# Antibody replacements at the surface of a bacterial glutaredoxin domain

The binder, an antibody Fv, covers a helix and its flanking loops on a bacterial glutaredoxin domain-containing protein. This surface mixes hydrophobic side chains and exposed backbone with polar and charged residues.

Target sequence: MEKPNIIAYMKPSCGWSNGVRAVMQKYDLPFEDRDIINDPSQRQEMIQKTGQMLQPCVEVNGNMLADVSGEEVEAYLLANSLVGNTDREAGAPTNQPCENEMSESEISFR

Starting Fv: VH: QVQLVQSGAEVKKPGASVKVSCKASGYTFTKFFMHWVRQAPGQGLEWMGYIFAKNGNIKYNEKFKGKATMTSDTSASTAYMELSSLRSDDTAVYYCARDDDTSTALRYWGQGTTVTVSS VL: DIVMTQSPSTLSASVGDRVTITCKASQSVYIYFAWYQQKPGKAPKLLISDATKLQSGVPSRFSGSGSGTEFTLTISSLQPDDFATYFCQQYLDLPFTFGQGTKLEIK

Computed backbone of the complex, before any changes:
């Protein structure tokens, strides 16, 4: 069975982004990790493709999942039979925010 | 050549509403964000929010929720911003601006629309 | 909200001077930072994006430096056309925020 083609637009280090990476590791899924912090063109590409500025955004076989957690990506993959069930566990939480996004004045988003 | 042309100056009484237009040309209207920026007399710049015309995604600066309503008409390549329940401290120049091709810095600006609220 | 603080608020200088304007962010914005010039009665003009990227048509005497929380705009040899107000802006996180402005005046 051929693995899905995955492109992920994410921060290098952030709870939301690490949750997505943990799902990729759990199912042994190769993916392109597009760094939206250190590569401004990747950030702009994400924004243009999704029409919004929040991350992570994960494209699976050309289908864009905008502003998603690792948990949401996993649910999508299972629901679409793109992965099978596994006993492997994610090496990091799959639904946890980035630490710096929890300020009182910016409670909301990634 | 990208161009943003805004509607003309408005003089309004407190309690009224005003709708400012921003007509875009020289690019594919649905591929870029349209931002609105306020500048009160003698003051700095305040980002008010954006709209993405392709899907209608809107984000407001929390300061302007309930005051400003952003819309667009893709067939006319025009963005709109309506200000409701006007007060004298809504007196300002209002700019529309489009993001850059490779960043979200504001590359292209309309000429500004002066809204004056006085009794 | 990420607070952008410019210094100085007003700067008096002469033609030919080298001037610097500083902007500090209340938290890291990495390189997602721009400088704008505004003349009275005109819309702002983007000078520099991504902290250091000079925009097409902007004279090379303008340069930007910095990353993270501290950024500097430098004009190497001030010209009469450069007397204006300068604004910094971060565009990492919503709401986008501007500095309060630096008015550059003729001495």
């Amino acid at each position: 069975m051929e693995k899905p083609n995955i492109i992920a637009y994410m921060k290098p280090s952030c709870g939301w982004s690490n949750g997505v990476r943990a799902v990729m590791q759990k199912y042994d899924l190769p993916f392109e990790d597009r760094d939206i912090i250190n590569d401004p063109s990747q950030r702009q590409e994400m924004i243009q493709k999704t029409g919004q500025m929040l991350q992570p955004c994960v494209e699976v076989n050309g289908n864009m999942l905008a502003d998603v957690s690792g948990e949401e990506v996993e649910a999508y993959l299972l629901a679409n039979s793109l992965v099978g069930n596994t006993d492997r566990e994610a090496g990091a939480p799959t639904n946890q925010p980035c630490e710096n996004e929890m300020s009182e004045s910016e409670i909301s988003f990634r | 050549q990208v161009q943003l042309v805004q509607s003309g100056a408005e003089v309004k009484k407190p309690g009224a509403s005003v709708k400012v237009s921003c007509k875009a040309s020289g690019y594919t209207f649905t591929k870029f964000f349209m931002h609105w920026v306020r500048q009160a007399p003698g003051q700095g710049l305040e980002w008010m929010g954006y709209i993405f015309a392709k899907n209608g995604n809107i984000k407001y600066n929390e300061k302007f929720k309930g005051k400003a309503t952003m819309t667009s008409d893709t067939s006319a390549s025009t963005a709109y911003m309506e200000l409701s329940s006007l007060r004298s401290d809504d007196t300002a120049v209002y700019y529309c601006a489009r993001d850059d091709d490779t960043s979200t810095a504001l590359r292209y600006w309309g000429q500004g629309t002066t809204v004056t609220v006085s009794s | 909200d990420i607070v952008m603080t410019q210094s100085p608020s007003t700067l008096s200088a002469s033609v030919g001077d080298r001037v610097t304007i500083t902007c500090k962010a209340s938290q890291s914005v990495y390189i997602y930072f721009a400088w704008y010039q505004q003349k009275p009665g005109k819309a702002p003009k983007l000078l520099i994006s991504d902290a250091t990227k000079l925009q097409s048509g902007v004279p090379s005497r303008f340069s930007g430096s910095g990353s993270g929380t501290e950024f500097t705009l430098t004009i190497s040899s001030l010209q009469p056309d450069d007397f204006a107000t300068y604004f910094c802006q971060q565009y990492l996180d919503l709401p986008f925020t501007f500095g309060q402005g630096t008015k550059l005046e003729i001495k």

All structures and binding outcomes here are computed, not measured. Numbering runs sequentially along each chain, and binder residues are marked heavy or light. Each trial is compared with the baseline, the best design up to that point.

## 1. Light Y91R

Light Y91R is inferior by the score. This CDR-L3 position hydrogen-bonds to target R43 through its backbone, and arginine keeps that bond. The cost may come from placing a second positive charge near target R43, or from losing the aromatic ring.

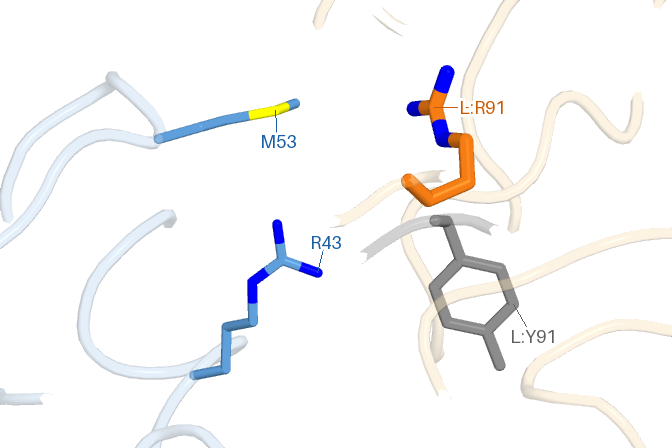
Light Y91R, with the old side chain in gray, the new one in orange, and target R43 and M53 in blue. Throughout, dashed lines are the polar contacts of just the one model drawn; only those that persist from model to model count as bonds in the text.

## 2. Heavy Y50L + light Y91R

By the score, heavy Y50L + light Y91R is inferior to the baseline. Heavy Y50 in CDR-H2 originally rests against target M53, while the light Y91 backbone bonds to target R43. The variant cannot be placed reliably, so its contacts are unknown. Light Y91R is already unfavorable alone, leaving the leucine's share unclear.

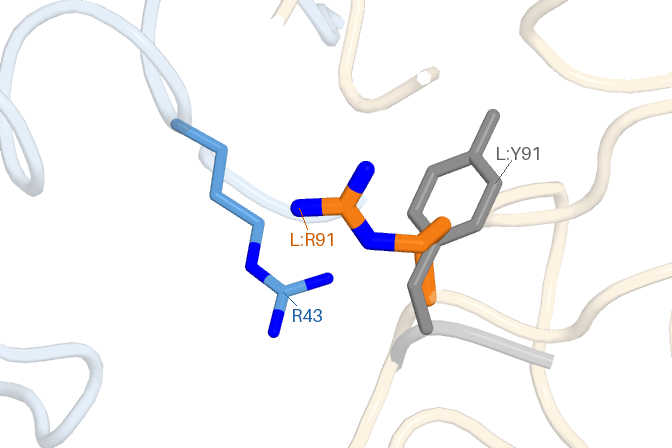
Light Y91R beside target R43.

## 3. Light Y30Q + light L94H

Light Y30Q + light L94H proves far inferior by the score. In the baseline, light Y30 in CDR-L1 lies against target I37, and light L94 in CDR-L3 has no consistent partner. Losing aromatic cover for the isoleucine is a plausible cost, but the modelled complex is too uncertain to confirm it.

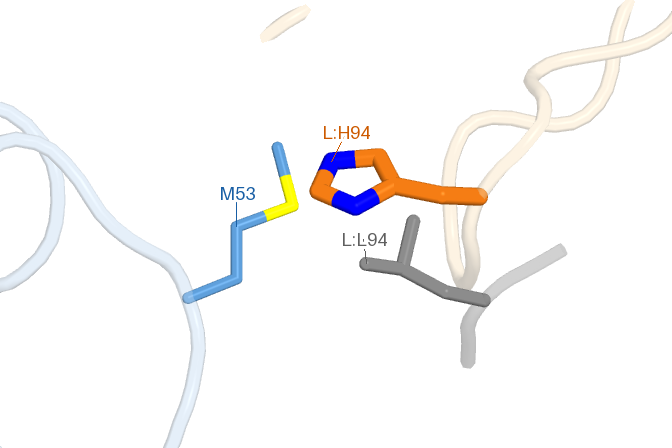
Light L94H with target M53.

## 4. Light Y32F

Light Y32F leaves the score about level and is not kept. The CDR-L1 ring still meets target I37, P40 and R43, but the hydrogen bonds to the backbone of target I36 and I37 disappear with the hydroxyl. The ring therefore seems to supply most of this residue's value.

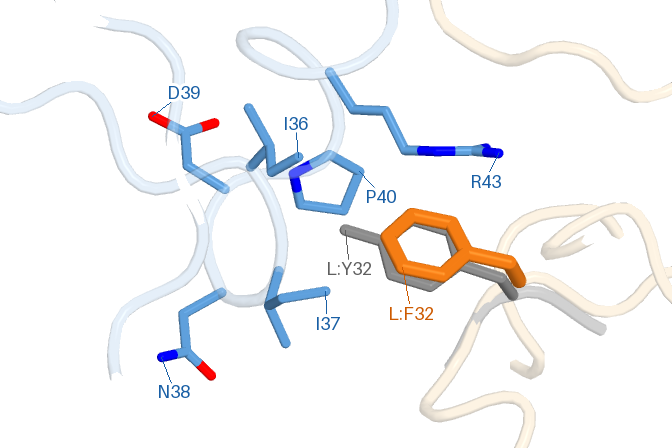
Light Y32F among target I36, I37, P40 and R43.

## 5. Heavy S103N + light Q27N

Heavy S103N + light Q27N is superior by the score and becomes the baseline. In CDR-H3, heavy S103 only grazes target Q44, whereas asparagine lies against target I47 and hydrogen-bonds to target Q48. In CDR-L1, light N27 meets target N100, where glutamine has no lasting contact. Either gain could explain the result.

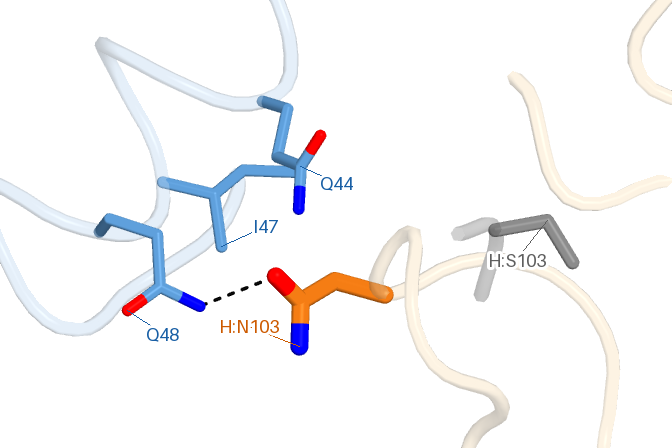
Heavy S103N near target Q44, I47 and Q48, with the old binder laid onto the new pose.

## 6. Heavy N55S

With heavy N55S the score is essentially unchanged, and the baseline stands. The CDR-H2 asparagine brushes target T50 and G51, and serine brushes only the glycine. Such marginal contacts apparently leave little to lose.

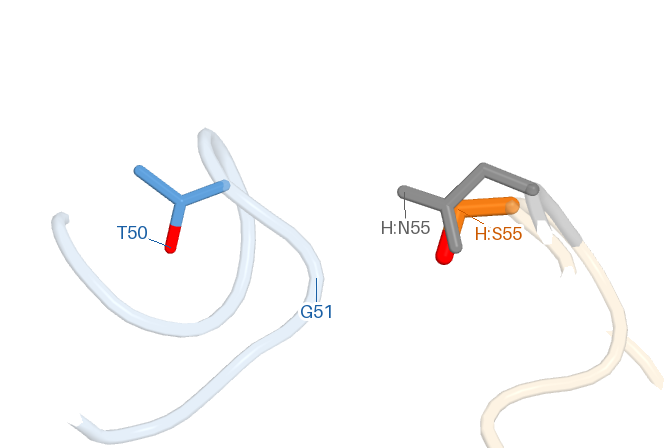
Heavy N55S beside target T50 and G51.

## 7. Heavy K59D

The score rates heavy K59D superior, and it is carried forward. The CDR-H2 lysine rests on target L54 and forms a salt bridge with target D67, while aspartate only skims target Q52, M53 and L54. These contacts do not explain the gain, since a normally favorable charge pair is lost.

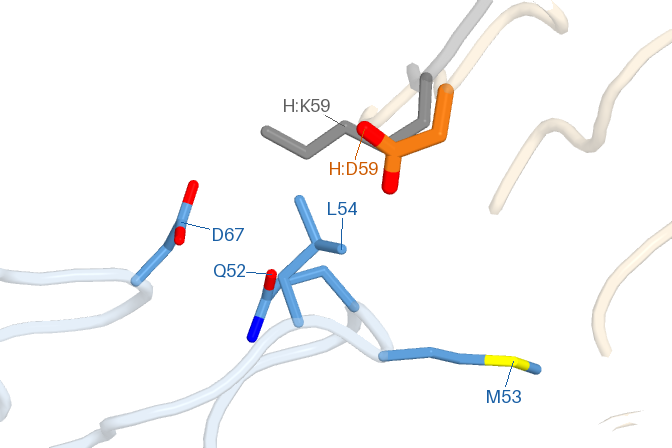
Heavy K59D with target Q52, M53, L54 and D67.

## 8. Heavy D101R + light L92G

Heavy D101R + light L92G comes out inferior by the score. In CDR-H3, the backbone hydrogen bond from heavy D101 to target Q44 gives way to a glancing contact. In CDR-L3, glycine loses the leucine's faint contacts with target I37 and R43. The lost bond, the charge reversal or a more flexible loop could each contribute.

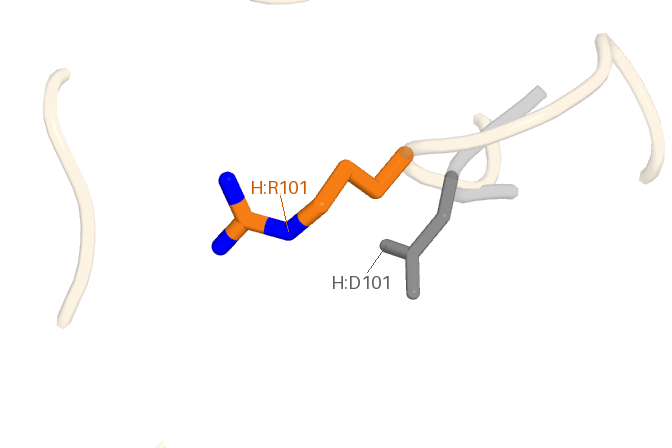
Heavy D101R, with no target residue near enough to draw.

## 9. Heavy F52V

Heavy F52V gives an inferior design by the score. Valine still touches target G51 from CDR-H2, but heavy N57 loses its hydrogen bond to that glycine's backbone, and light N27 leaves target N100. A small, branched side chain may support the surrounding interface less well than a flat ring.

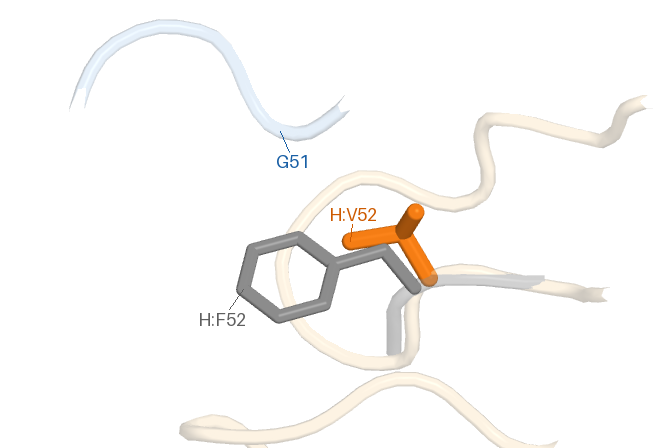
Heavy F52V beside target G51.

## 10. Heavy F52H + light Y30I

By the score, heavy F52H + light Y30I is far inferior. Both positions keep their partners, target G51 and I37 respectively, yet light N27 parts from target N100 and light L94 loses the contact it has by now with target L54. The damage may thus be indirect, and neither replacement is isolated here.

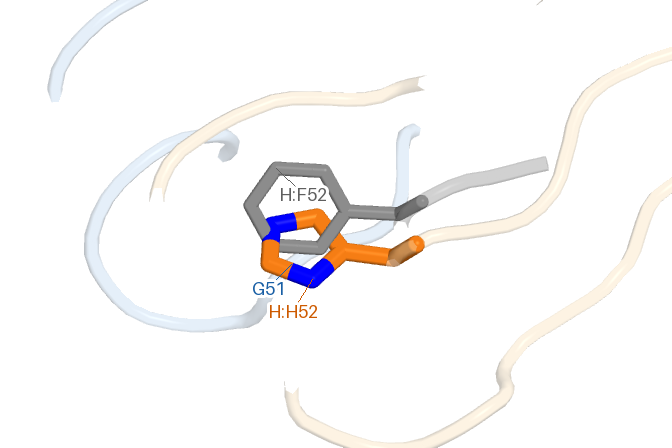
Heavy F52H beside target G51.

## 11. Heavy Y50F + light L94V

Heavy Y50F + light L94V is inferior by a wide margin in the score. Phenylalanine stays against target M53 but lacks the hydroxyl for the bond that heavy Y50 now makes to its backbone. Light V94 meets target M53 in place of L54.

The binder shifts, gaining light-chain contacts with target P40 and R43, while heavy F33 loses target Q52 and M53 and light N27 loses target N100. This suggests that the gains on the helix cannot offset a looser hold on the methionine's loop.

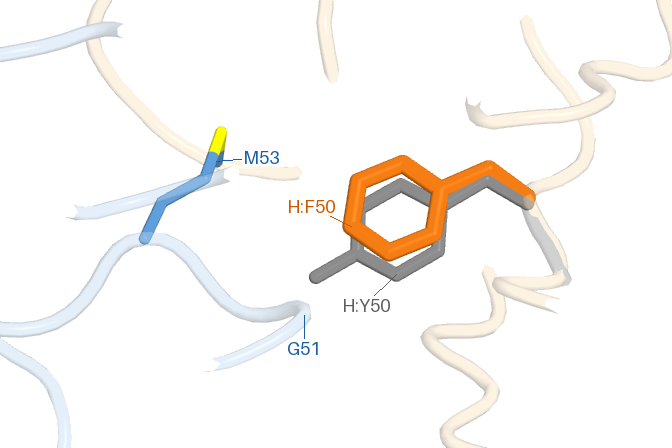
Heavy Y50F near target G51 and M53, with the old binder laid onto the new pose.

## 12. Heavy Y50M + heavy N55S

The score finds heavy Y50M + heavy N55S far inferior. Methionine touches target M53 without the tyrosine's backbone bond, and serine skims target G51 but no longer T50. The binder moves, bringing light L94 onto target M53 as heavy F33 leaves it, and light N27 loses target N100. Because heavy N55S alone is neutral on an earlier baseline, the missing tyrosine is the likelier cause.

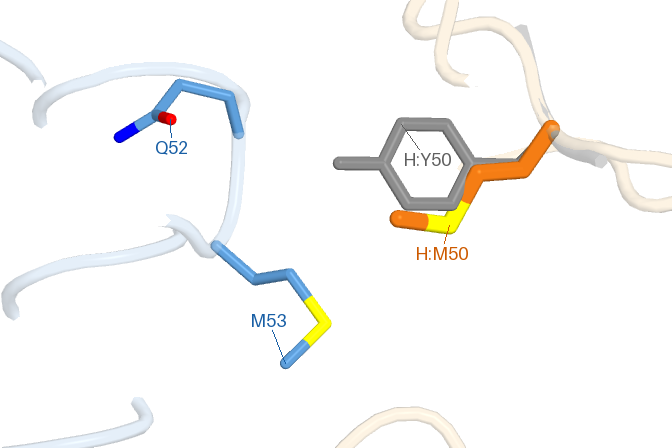
Heavy Y50M with target Q52 and M53.

## 13. Light Y32L + light D93Q

Light Y32L + light D93Q yields a greatly inferior score. Leucine retains target R43 but gives up the packing against target I37 and the backbone bonds to target I36 and I37. In CDR-L3, glutamine preserves the hydrogen bond to target N100 but loses the aspartate's salt bridge with target K11. The ring, the charge or both may matter.

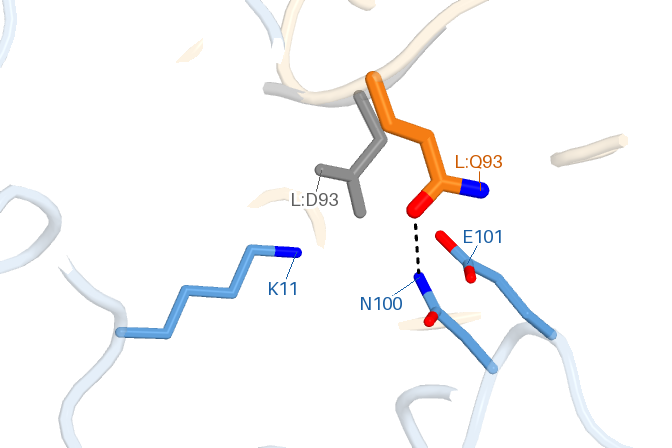
Light D93Q among target K11, N100 and E101.

## 14. Heavy F52H + heavy N55S

Heavy F52H + heavy N55S is superior by the score, and both replacements join the baseline. Histidine keeps a ring against target G51, and serine turns a glancing contact into a hydrogen bond with that glycine's backbone. Heavy N57 also settles against target G51 and Q52, and light Y32 regains target P40.

Serine makes no such bond in trials 6 and 12, so the smaller neighboring ring may let it approach. Histidine also appears in the poor result of trial 10, which argues against crediting it alone.

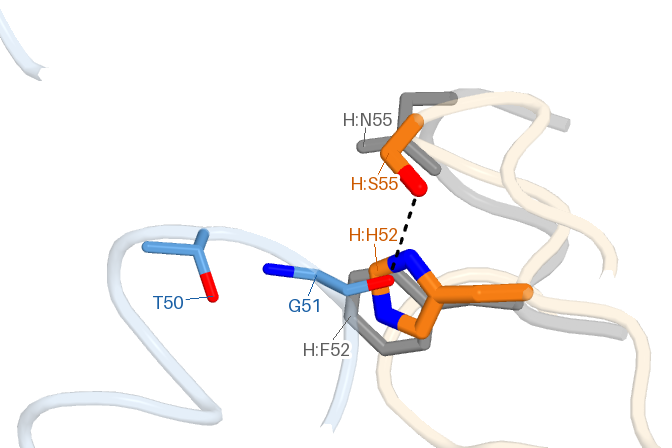
Heavy F52H + heavy N55S beside target T50 and G51.

## 15. Heavy G56D

Heavy G56D scores on a par with the baseline and is not adopted. Neither glycine nor aspartate at this CDR-H2 position engages the target consistently, which probably explains the tolerance.

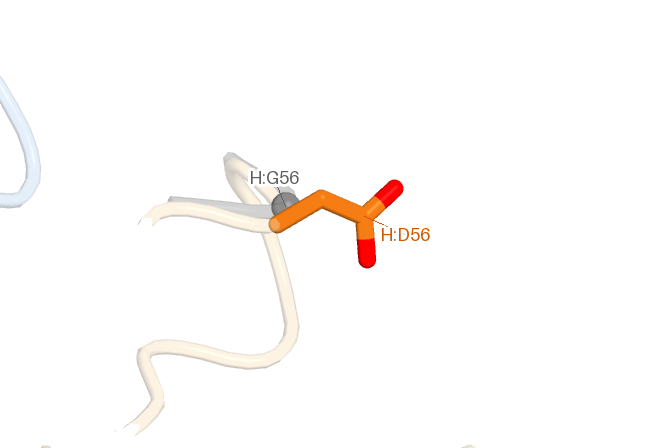
Heavy G56D, with no target residue close enough to show.

## 16. Heavy T102R + light Y32R

Heavy T102R + light Y32R is far inferior by the score. In the baseline, heavy T102 in CDR-H3 merely grazes target Q44, whereas light Y32 covers target I37, P40 and R43 and bonds to nearby backbone. No dependable arrangement emerges for the variant. Removing the ring and adding positive charge near target R43 are both possible causes.

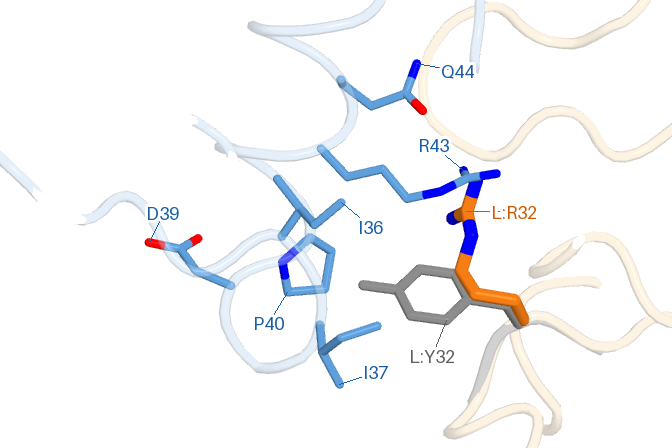
Light Y32R near target I37, P40, R43 and Q44, with the variant laid onto the earlier design's pose.

## The final design and what the target wants

The best design comes from trial 14 and carries heavy F52H + heavy N55S + heavy K59D + heavy S103N + light Q27N. It is far superior to the start by the score, and its interface is predicted with moderate confidence.

Final Fv: VH: QVQLVQSGAEVKKPGASVKVSCKASGYTFTKFFMHWVRQAPGQGLEWMGYIHAKSGNIDYNEKFKGKATMTSDTSASTAYMELSSLRSDDTAVYYCARDDDTNTALRYWGQGTTVTVSS VL: DIVMTQSPSTLSASVGDRVTITCKASNSVYIYFAWYQQKPGKAPKLLISDATKLQSGVPSRFSGSGSGTEFTLTISSLQPDDFATYFCQQYLDLPFTFGQGTKLEIK

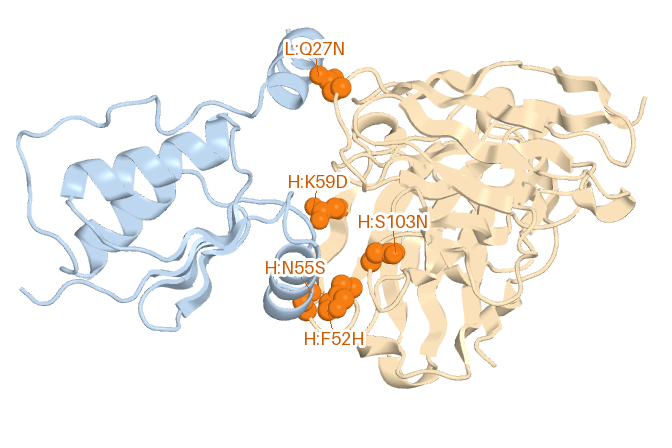
The final complex, with the target in pale blue, the binder in pale orange and side chains that differ from the start as orange spheres.

The predictions favor aromatic cover around target M53, supplied by heavy F33, heavy Y50 and light F96, together with hydrogen bonds to that loop's backbone. Tyrosine at heavy 50 provides both. At target G51, they favor a ring at heavy 52, best as histidine paired with heavy S55, alongside the polar heavy N57.

Around target I37, P40 and R43, the favored design keeps light Y30, light Y91 and a ring at light 32, whose hydroxyl appears optional. At the edges, it keeps the acidic light D93 facing target K11, adds heavy N103 and light N27 as a pair, and has aspartate in place of lysine at heavy 59.

The predictions argue against arginine at light 91 and valine at heavy 52. Losing the tyrosine at heavy 50, or the ring at light 30 or light 32, also looks unfavorable, although that evidence comes only from paired replacements.